The surface this nanobody covers is made mostly of loops, with a few strand residues between them, and it mixes exposed backbone, hydrophobic side chains, histidines and aspartates. It belongs to a glycosyltransferase 2-like domain-containing protein from Methylobacterium tardum. Every structure here is computed, and every change in binding is a model's judgement of a predicted interface rather than a measurement.

Target sequence: MNTSGQTICLSMIVKNEAHCIRRCLDSVRPIIDHWVIVDTGSTDGTQDVIRSAMADLPGRLVERPWVDFAHNRSEALALARPHGTYSLIIDADDELVIPPGFTIPKLDIPSYSFTISDRHTEYARIQLVSNALSWC

Starting nanobody: QVQLVESGGGLVQPGGSLRLSCVASGFTFSDYTMNWFRQAPGKEREFVAGVRSVNGYIYYADSVKGRFTVSRDDAKNTVYLQMNSLKPEDTGVYYCKRRRRFSTDSLWGQGTQVTVSS

The predicted pose of the binder on its target:
Amino acid sequence: MNTSGQTICLSMIVKNEAHCIRRCLDSVRPIIDHWVIVDTGSTDGTQDVIRSAMADLPGRLVERPWVDFAHNRSEALALARPHGTYSLIIDADDELVIPPGFTIPKLDIPSYSFTISDRHTEYARIQLVSNALSWC
Amino acid sequence: QVQLVESGGGLVQPGGSLRLSCVASGFTFSDYTMNWFRQAPGKEREFVAGVRSVNGYIYYADSVKGRFTVSRDDAKNTVYLQMNSLKPEDTGVYYCKRRRRFSTDSLWGQGTQVTVSS
């Protein structure tokens, strides 16, 4: 439910994740309103999987060189910032775990953690960050 | 039965204008974000413009910003795309799409062909 004016933009950096990224993307599709994915030099067809998986949602696939994690993460967050009041961060090899009946609460604090799965374990990680704050 | 029917496409010269309509039926239109997508031959669908159900928030792809205007009329269950200053790169089949969080529905209409050719 999106009655509070809160919106969620996916923000990802990826390289050579064709084998796993669809599982990740399918898991976040139920809760995002927009997507920004920065590809830092994939050569394995990752871009084609992204375009296919996200074809029915507003978003951008952006090509940028890899510099380092902090730089590329900050760049991806900056690109996502205009497209949601929060950005959702998830790695391509993880899957967001949404329990049955879950609804998104009113979003009013700087960050939220979600349960993620890497096919072996489930654990909580900060996944949703407010675009009203500067993150780096 | 849930339906989305796009119309208003056609052949136009570069620099021309077209107005697309998408008429919806079978659901509570005002609950859904309405987006326009396009697909050129041999390419994947790409986002063009959208208008969210919440506050009527509007957003555009960079390639169309300043040239296209999206709007919605909830009383008529219709979303519009006004396309001005058309370029050959805008050629494709244009689709509207509804979206709500936790929707399992993948409904697409038949689309409407837009051809920009000198």

Residues are numbered sequentially along each chain, without an antibody numbering scheme. Each design is compared with the parent sequence, meaning the best one so far.

Binder Lys97, in CDR3, rests against target Asp56. How does the K97R variant stack up against the parent sequence? It is predicted to fall behind, and is dropped. The model cannot place it reliably, so no contacts explain why keeping the positive charge is not enough.

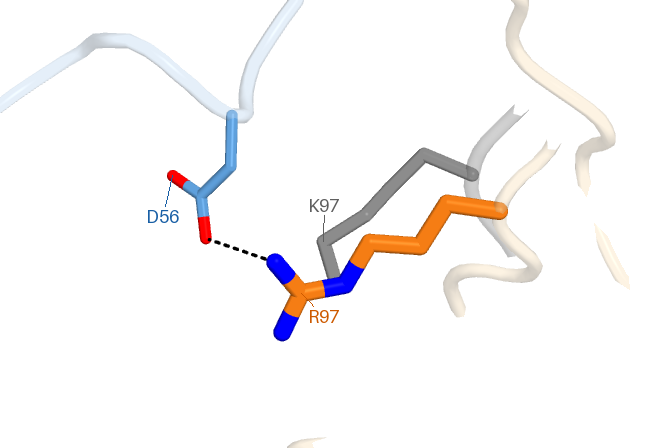
K97R beside target Asp56, with the old side chain gray, the new one orange and target residues blue. In every panel, a dashed line is a polar contact in that particular model; only those that persist from model to model count as bonds in the text.

In CDR2, binder Tyr59 lies against target His34 and Pro58. What verdict would you give Y59D? Favourable: predicted binding goes up, and this becomes the parent sequence. Asp59 hydrogen-bonds to target His34 and His83, suggesting that a short polar group suits the histidines better than an aromatic ring. Nearby, binder Phe47 gains contact with target His34, and binder Arg52 trades its hydrogen bonds to target Thr7 and His83 for one to the Gln6 backbone.

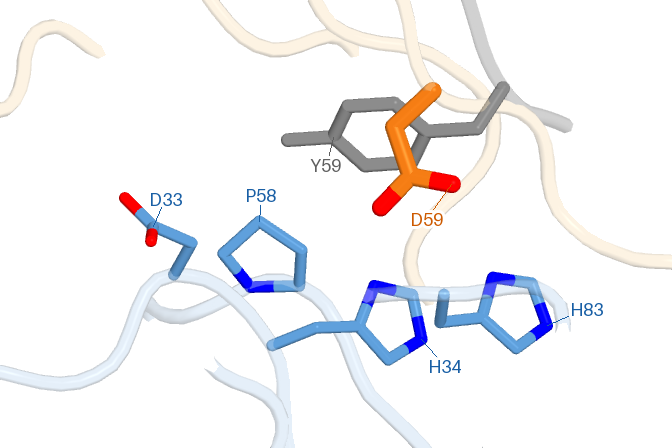
Y59D with target Asp33, His34, Pro58 and His83.

Binder Arg101, in CDR3, forms a salt bridge with target Asp33, hydrogen-bonds to the Ile31 backbone and touches Ile31 and Ile104. Were the binder to carry R101L, how would it fare? Likely worse than the parent sequence. Leucine keeps only the hydrophobic contact with Ile31, and the missing polar bonds probably account for the loss.

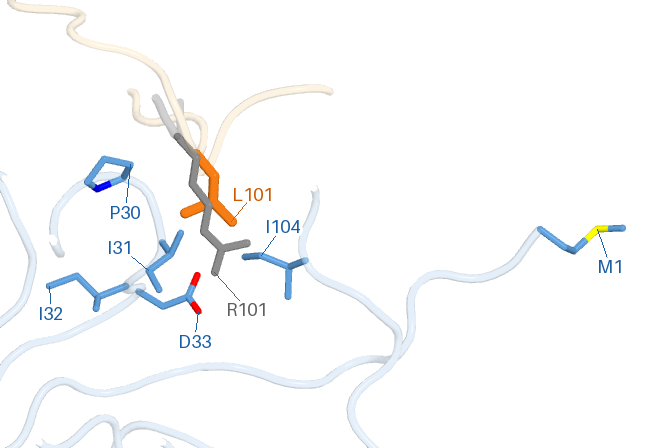
R101L with target Pro30, Ile31, Asp33 and Ile104.

Binder Arg52, in CDR2, touches target Thr7 and bonds to the Gln6 backbone, while binder Asp59 holds the two histidines and Arg101 pairs with target Asp33. How do R52S, D59E and R101P together alter the interaction? It is predicted to be greatly diminished. No dependable placement emerges; losing two arginines could be costly, but no single replacement can be blamed.

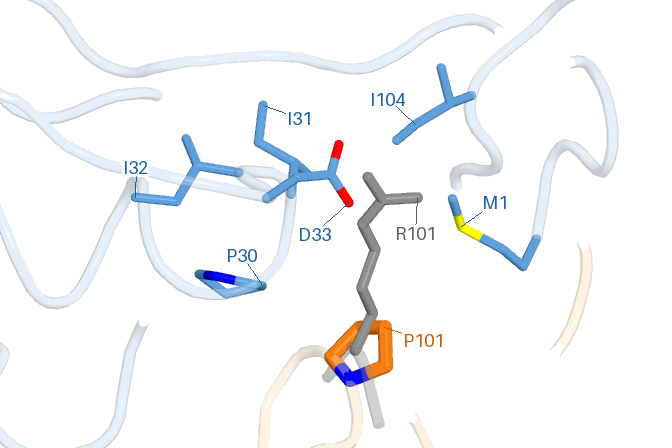
R101P laid onto the earlier design's pose, with target Ile31, Asp33 and Ile104.

In CDR3, binder Arg99 bonds to the backbone of target Arg29 and Ile32 and touches Leu57. Binder Phe102 covers target Pro30 and Ile31, while Ser103 has no lasting partner. How does a design with R99Y, F102S and S103T compare with the parent sequence? It is predicted to lie far behind. Tyr99 keeps only the Leu57 contact, and neither Ser102 nor Thr103 engages the target steadily. The lost backbone bonds and hydrophobic cover may both matter, though their shares cannot be separated.

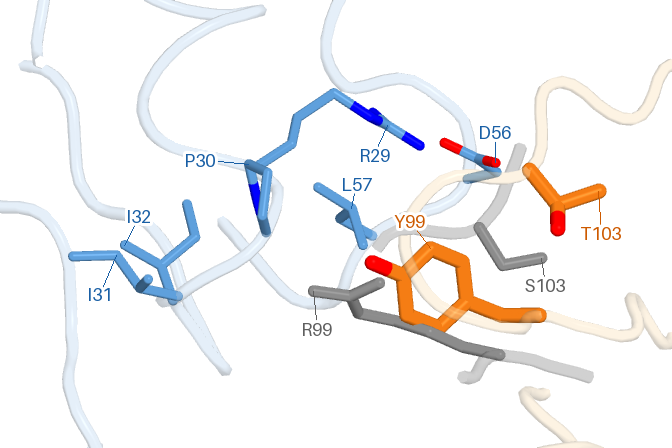
R99Y and S103T with target Arg29, Ile32, Asp56 and Leu57.

What is the verdict on R101G, which removes the binder side chain reaching target Ile31, Asp33 and Ile104? Strongly unfavourable: predicted binding drops sharply. The model finds no trustworthy arrangement. Glycine offers neither charge nor hydrophobic surface, and may also loosen CDR3.

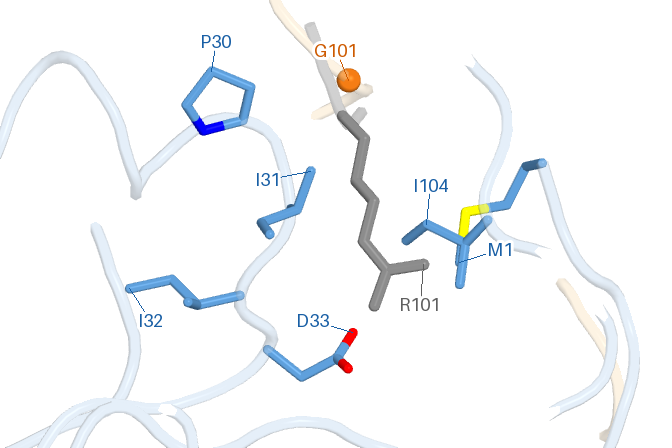
R101G laid onto the earlier design's pose, with target Ile31, Asp33 and Ile104.

Binder Val54, in CDR2, has no persistent target contact in the parent sequence. How would the binder fare with V54Q? Binding is likely better, and the replacement joins Y59D in the parent sequence. Glutamine makes no persistent contact either, so the interface does not explain the gain.

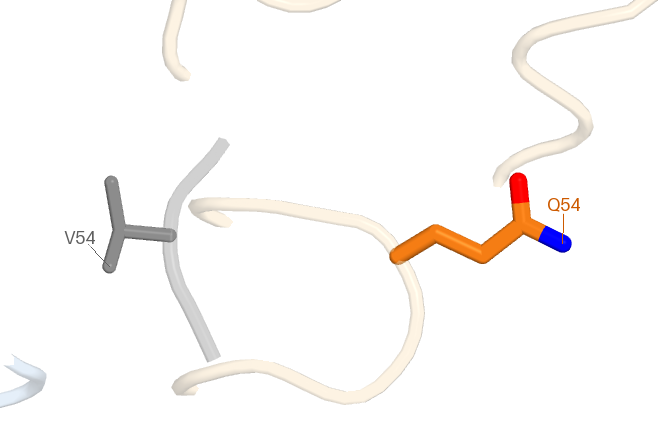
V54Q with the old binder laid onto the new pose, and no target residue near enough to draw.

Binder Phe102 lies against target Pro30, Ile31 and Ile104, and shares a backbone-to-backbone hydrogen bond with Pro30. What does F102I do to the interaction? The prediction is that it diminishes it. Ile102 holds none of these contacts steadily, and binder Arg52 shifts from target Gln6 and Thr7 to Asp33. The patch seems to need the reach of a broad ring, which a shorter, branched side chain lacks.

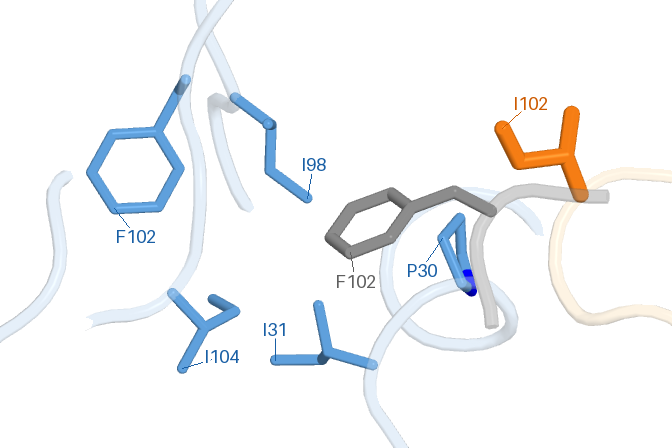
F102I with target Pro30, Ile31, Ile98, Phe102 and Ile104.

Binder Asp59 hydrogen-bonds to target His34 and His83. Where does the D59N variant stand against the parent sequence? Far behind, by prediction. Yet asparagine keeps both bonds and also presses against both histidines, so the contacts give no explanation. The negative charge may matter in this setting.

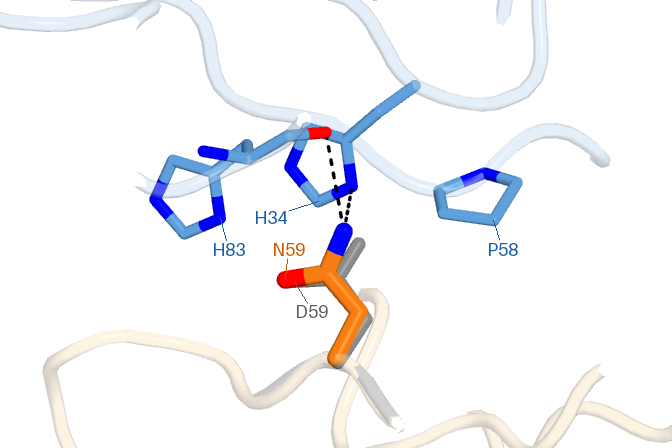
D59N with target His34, Pro58 and His83.

In this parent sequence, binder Arg101 touches target Thr3 as well as Ile31, Asp33 and Ile104. How would you judge R101Q? Unfavourable: computed binding goes down. Glutamine turns to target Met1, touching it and bonding to its backbone, which apparently does not make up for the salt bridge and the isoleucine contacts.

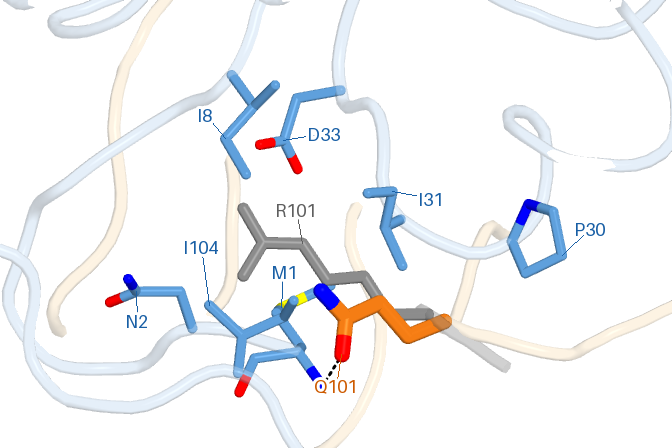
R101Q with target Met1, Ile31, Asp33 and Ile104.

Binder Tyr57, in CDR2, leans on target Thr7 and bonds to the His83 backbone. Were the binder to carry Y57K, how would it do? Likely far worse than the parent sequence. Lysine bonds to the backbone of target Pro82 but loses Thr7, suggesting that the ring supplies a fit that a flexible, charged chain cannot.

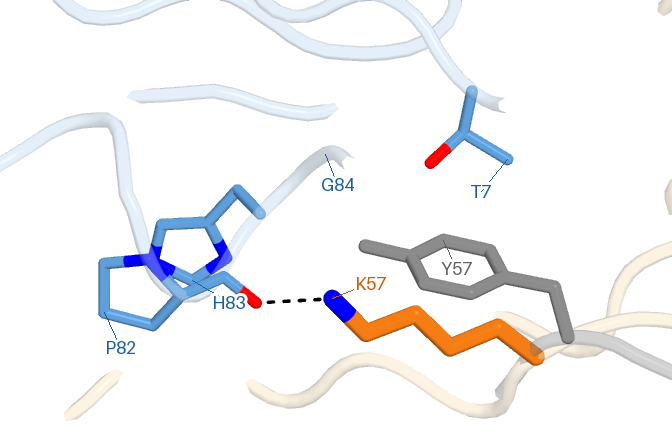
Y57K with target Thr7, Pro82, His83 and Gly84.

D59Y puts the original tyrosine back in place of the binder aspartate that bonds to target His34 and His83. How does it alter the interaction? The modelled interaction is much diminished. Tyr59 settles against target His34 and Pro58 again, and the neighbouring contacts largely revert. This supports the idea that the histidines favor hydrogen bonds over ring contact.

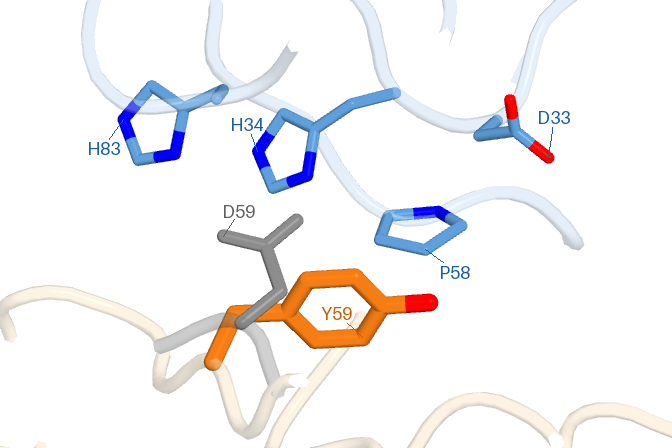
D59Y with target Asp33, His34, Pro58 and His83.

Binder Arg99 reaches the backbone of target Arg29 and Ile32 and brushes Leu57. How does the R99T variant stack up? It is predicted to trail the parent sequence by a wide margin. Its position on the target is uncertain, but threonine is plausibly too short to reach those backbone groups.

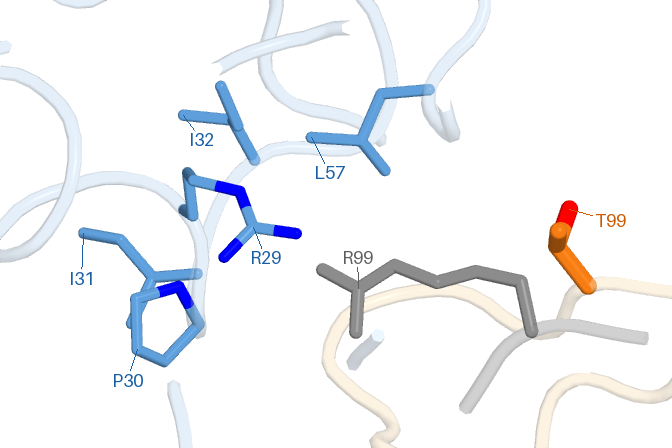
R99T with target Arg29, Pro30, Ile31, Ile32 and Leu57.

Binder Asp59 bonds to the target histidines, Lys97 now only grazes target Asp56, and Arg101 pairs with target Asp33. What verdict would you give D59N, K97H and R101L together? Favourable: predicted binding rises, and all three enter the parent sequence. Asn59 keeps both histidine bonds and adds one to the His83 backbone, His97 bonds to the Asp56 backbone, and Leu101 touches target Met1 and Ile31. Binder Arg52 now forms the salt bridge with Asp33, perhaps making up for the arginine lost at 101. D59N and R101L each did worse alone, so their effects seem to depend on context. K97H is never tried alone and cannot be given the credit.

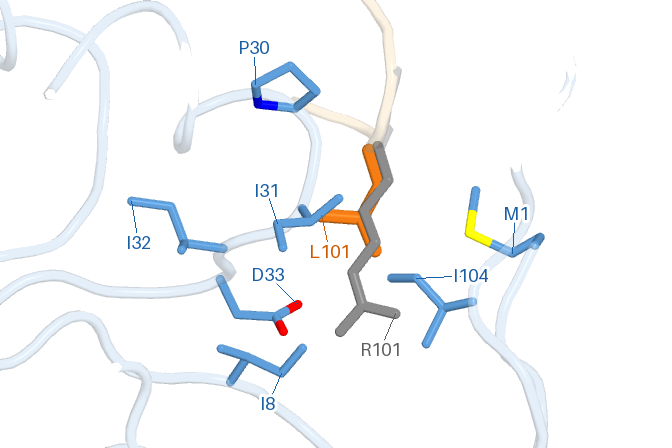
R101L with target Met1, Ile31, Asp33 and Ile104.

Binder Leu101 sits against target Met1 and Ile31. How would the binder fare with L101H? Likely worse, so leucine stays. Histidine touches target Ile31 and Ile104 and bonds to Asp33, but gives up Met1. Binder Tyr57 also loses its close fit against target His83, Gly84 and Thr85, though it gains a bond to the His83 backbone. These losses may outweigh the new bonds.

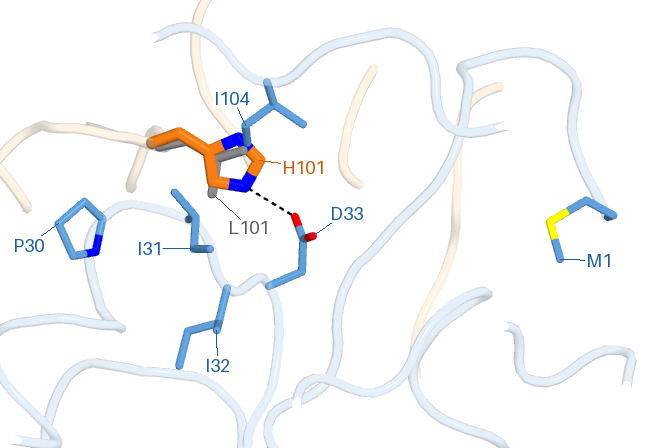
L101H with target Met1, Ile31, Asp33 and Ile104.

The best design overall carries V54Q, Y59N, K97H and R101L relative to the start. It is predicted to bind far better than the starting nanobody, and its interface is modelled with confidence.

Final nanobody: QVQLVESGGGLVQPGGSLRLSCVASGFTFSDYTMNWFRQAPGKEREFVAGVRSQNGYINYADSVKGRFTVSRDDAKNTVYLQMNSLKPEDTGVYYCHRRRLFSTDSLWGQGTQVTVSS

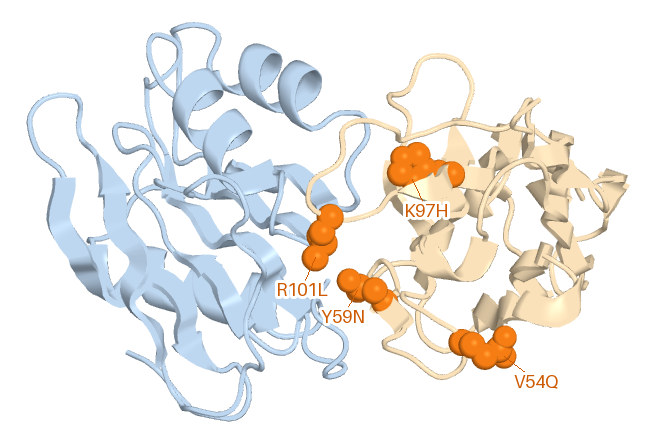
The final complex, with the target pale blue, the binder pale orange and the changed side chains as orange spheres.

The predictions favor a binder that grips the target's exposed backbone and covers its hydrophobic spots. In CDR3, that means arginine at 99 for the backbone of target Arg29 and Ile32, and phenylalanine at 102 for Pro30, Ile31 and Ile104. In CDR2, it means tyrosine at 57 against target Thr7 and the Pro82 to Thr85 loop, and a short hydrogen-bonding side chain at 59 for His34 and His83. Glutamine at 54 is favored for reasons unseen. Binder framework residues Phe37, Phe47 and Trp108 cover target Asp56 to Pro58.

Both favored combinations give target Asp33 an arginine partner. One pairs binder Arg101 with Asp59; the better one uses Arg52, alongside Asn59, His97 and Leu101, which are best kept as a set. The predictions argue against introducing Asn59 or Leu101 alone, and against lysine at 57, tyrosine at 59, arginine at 97, threonine at 99, isoleucine at 102, and glycine, glutamine or histidine at 101.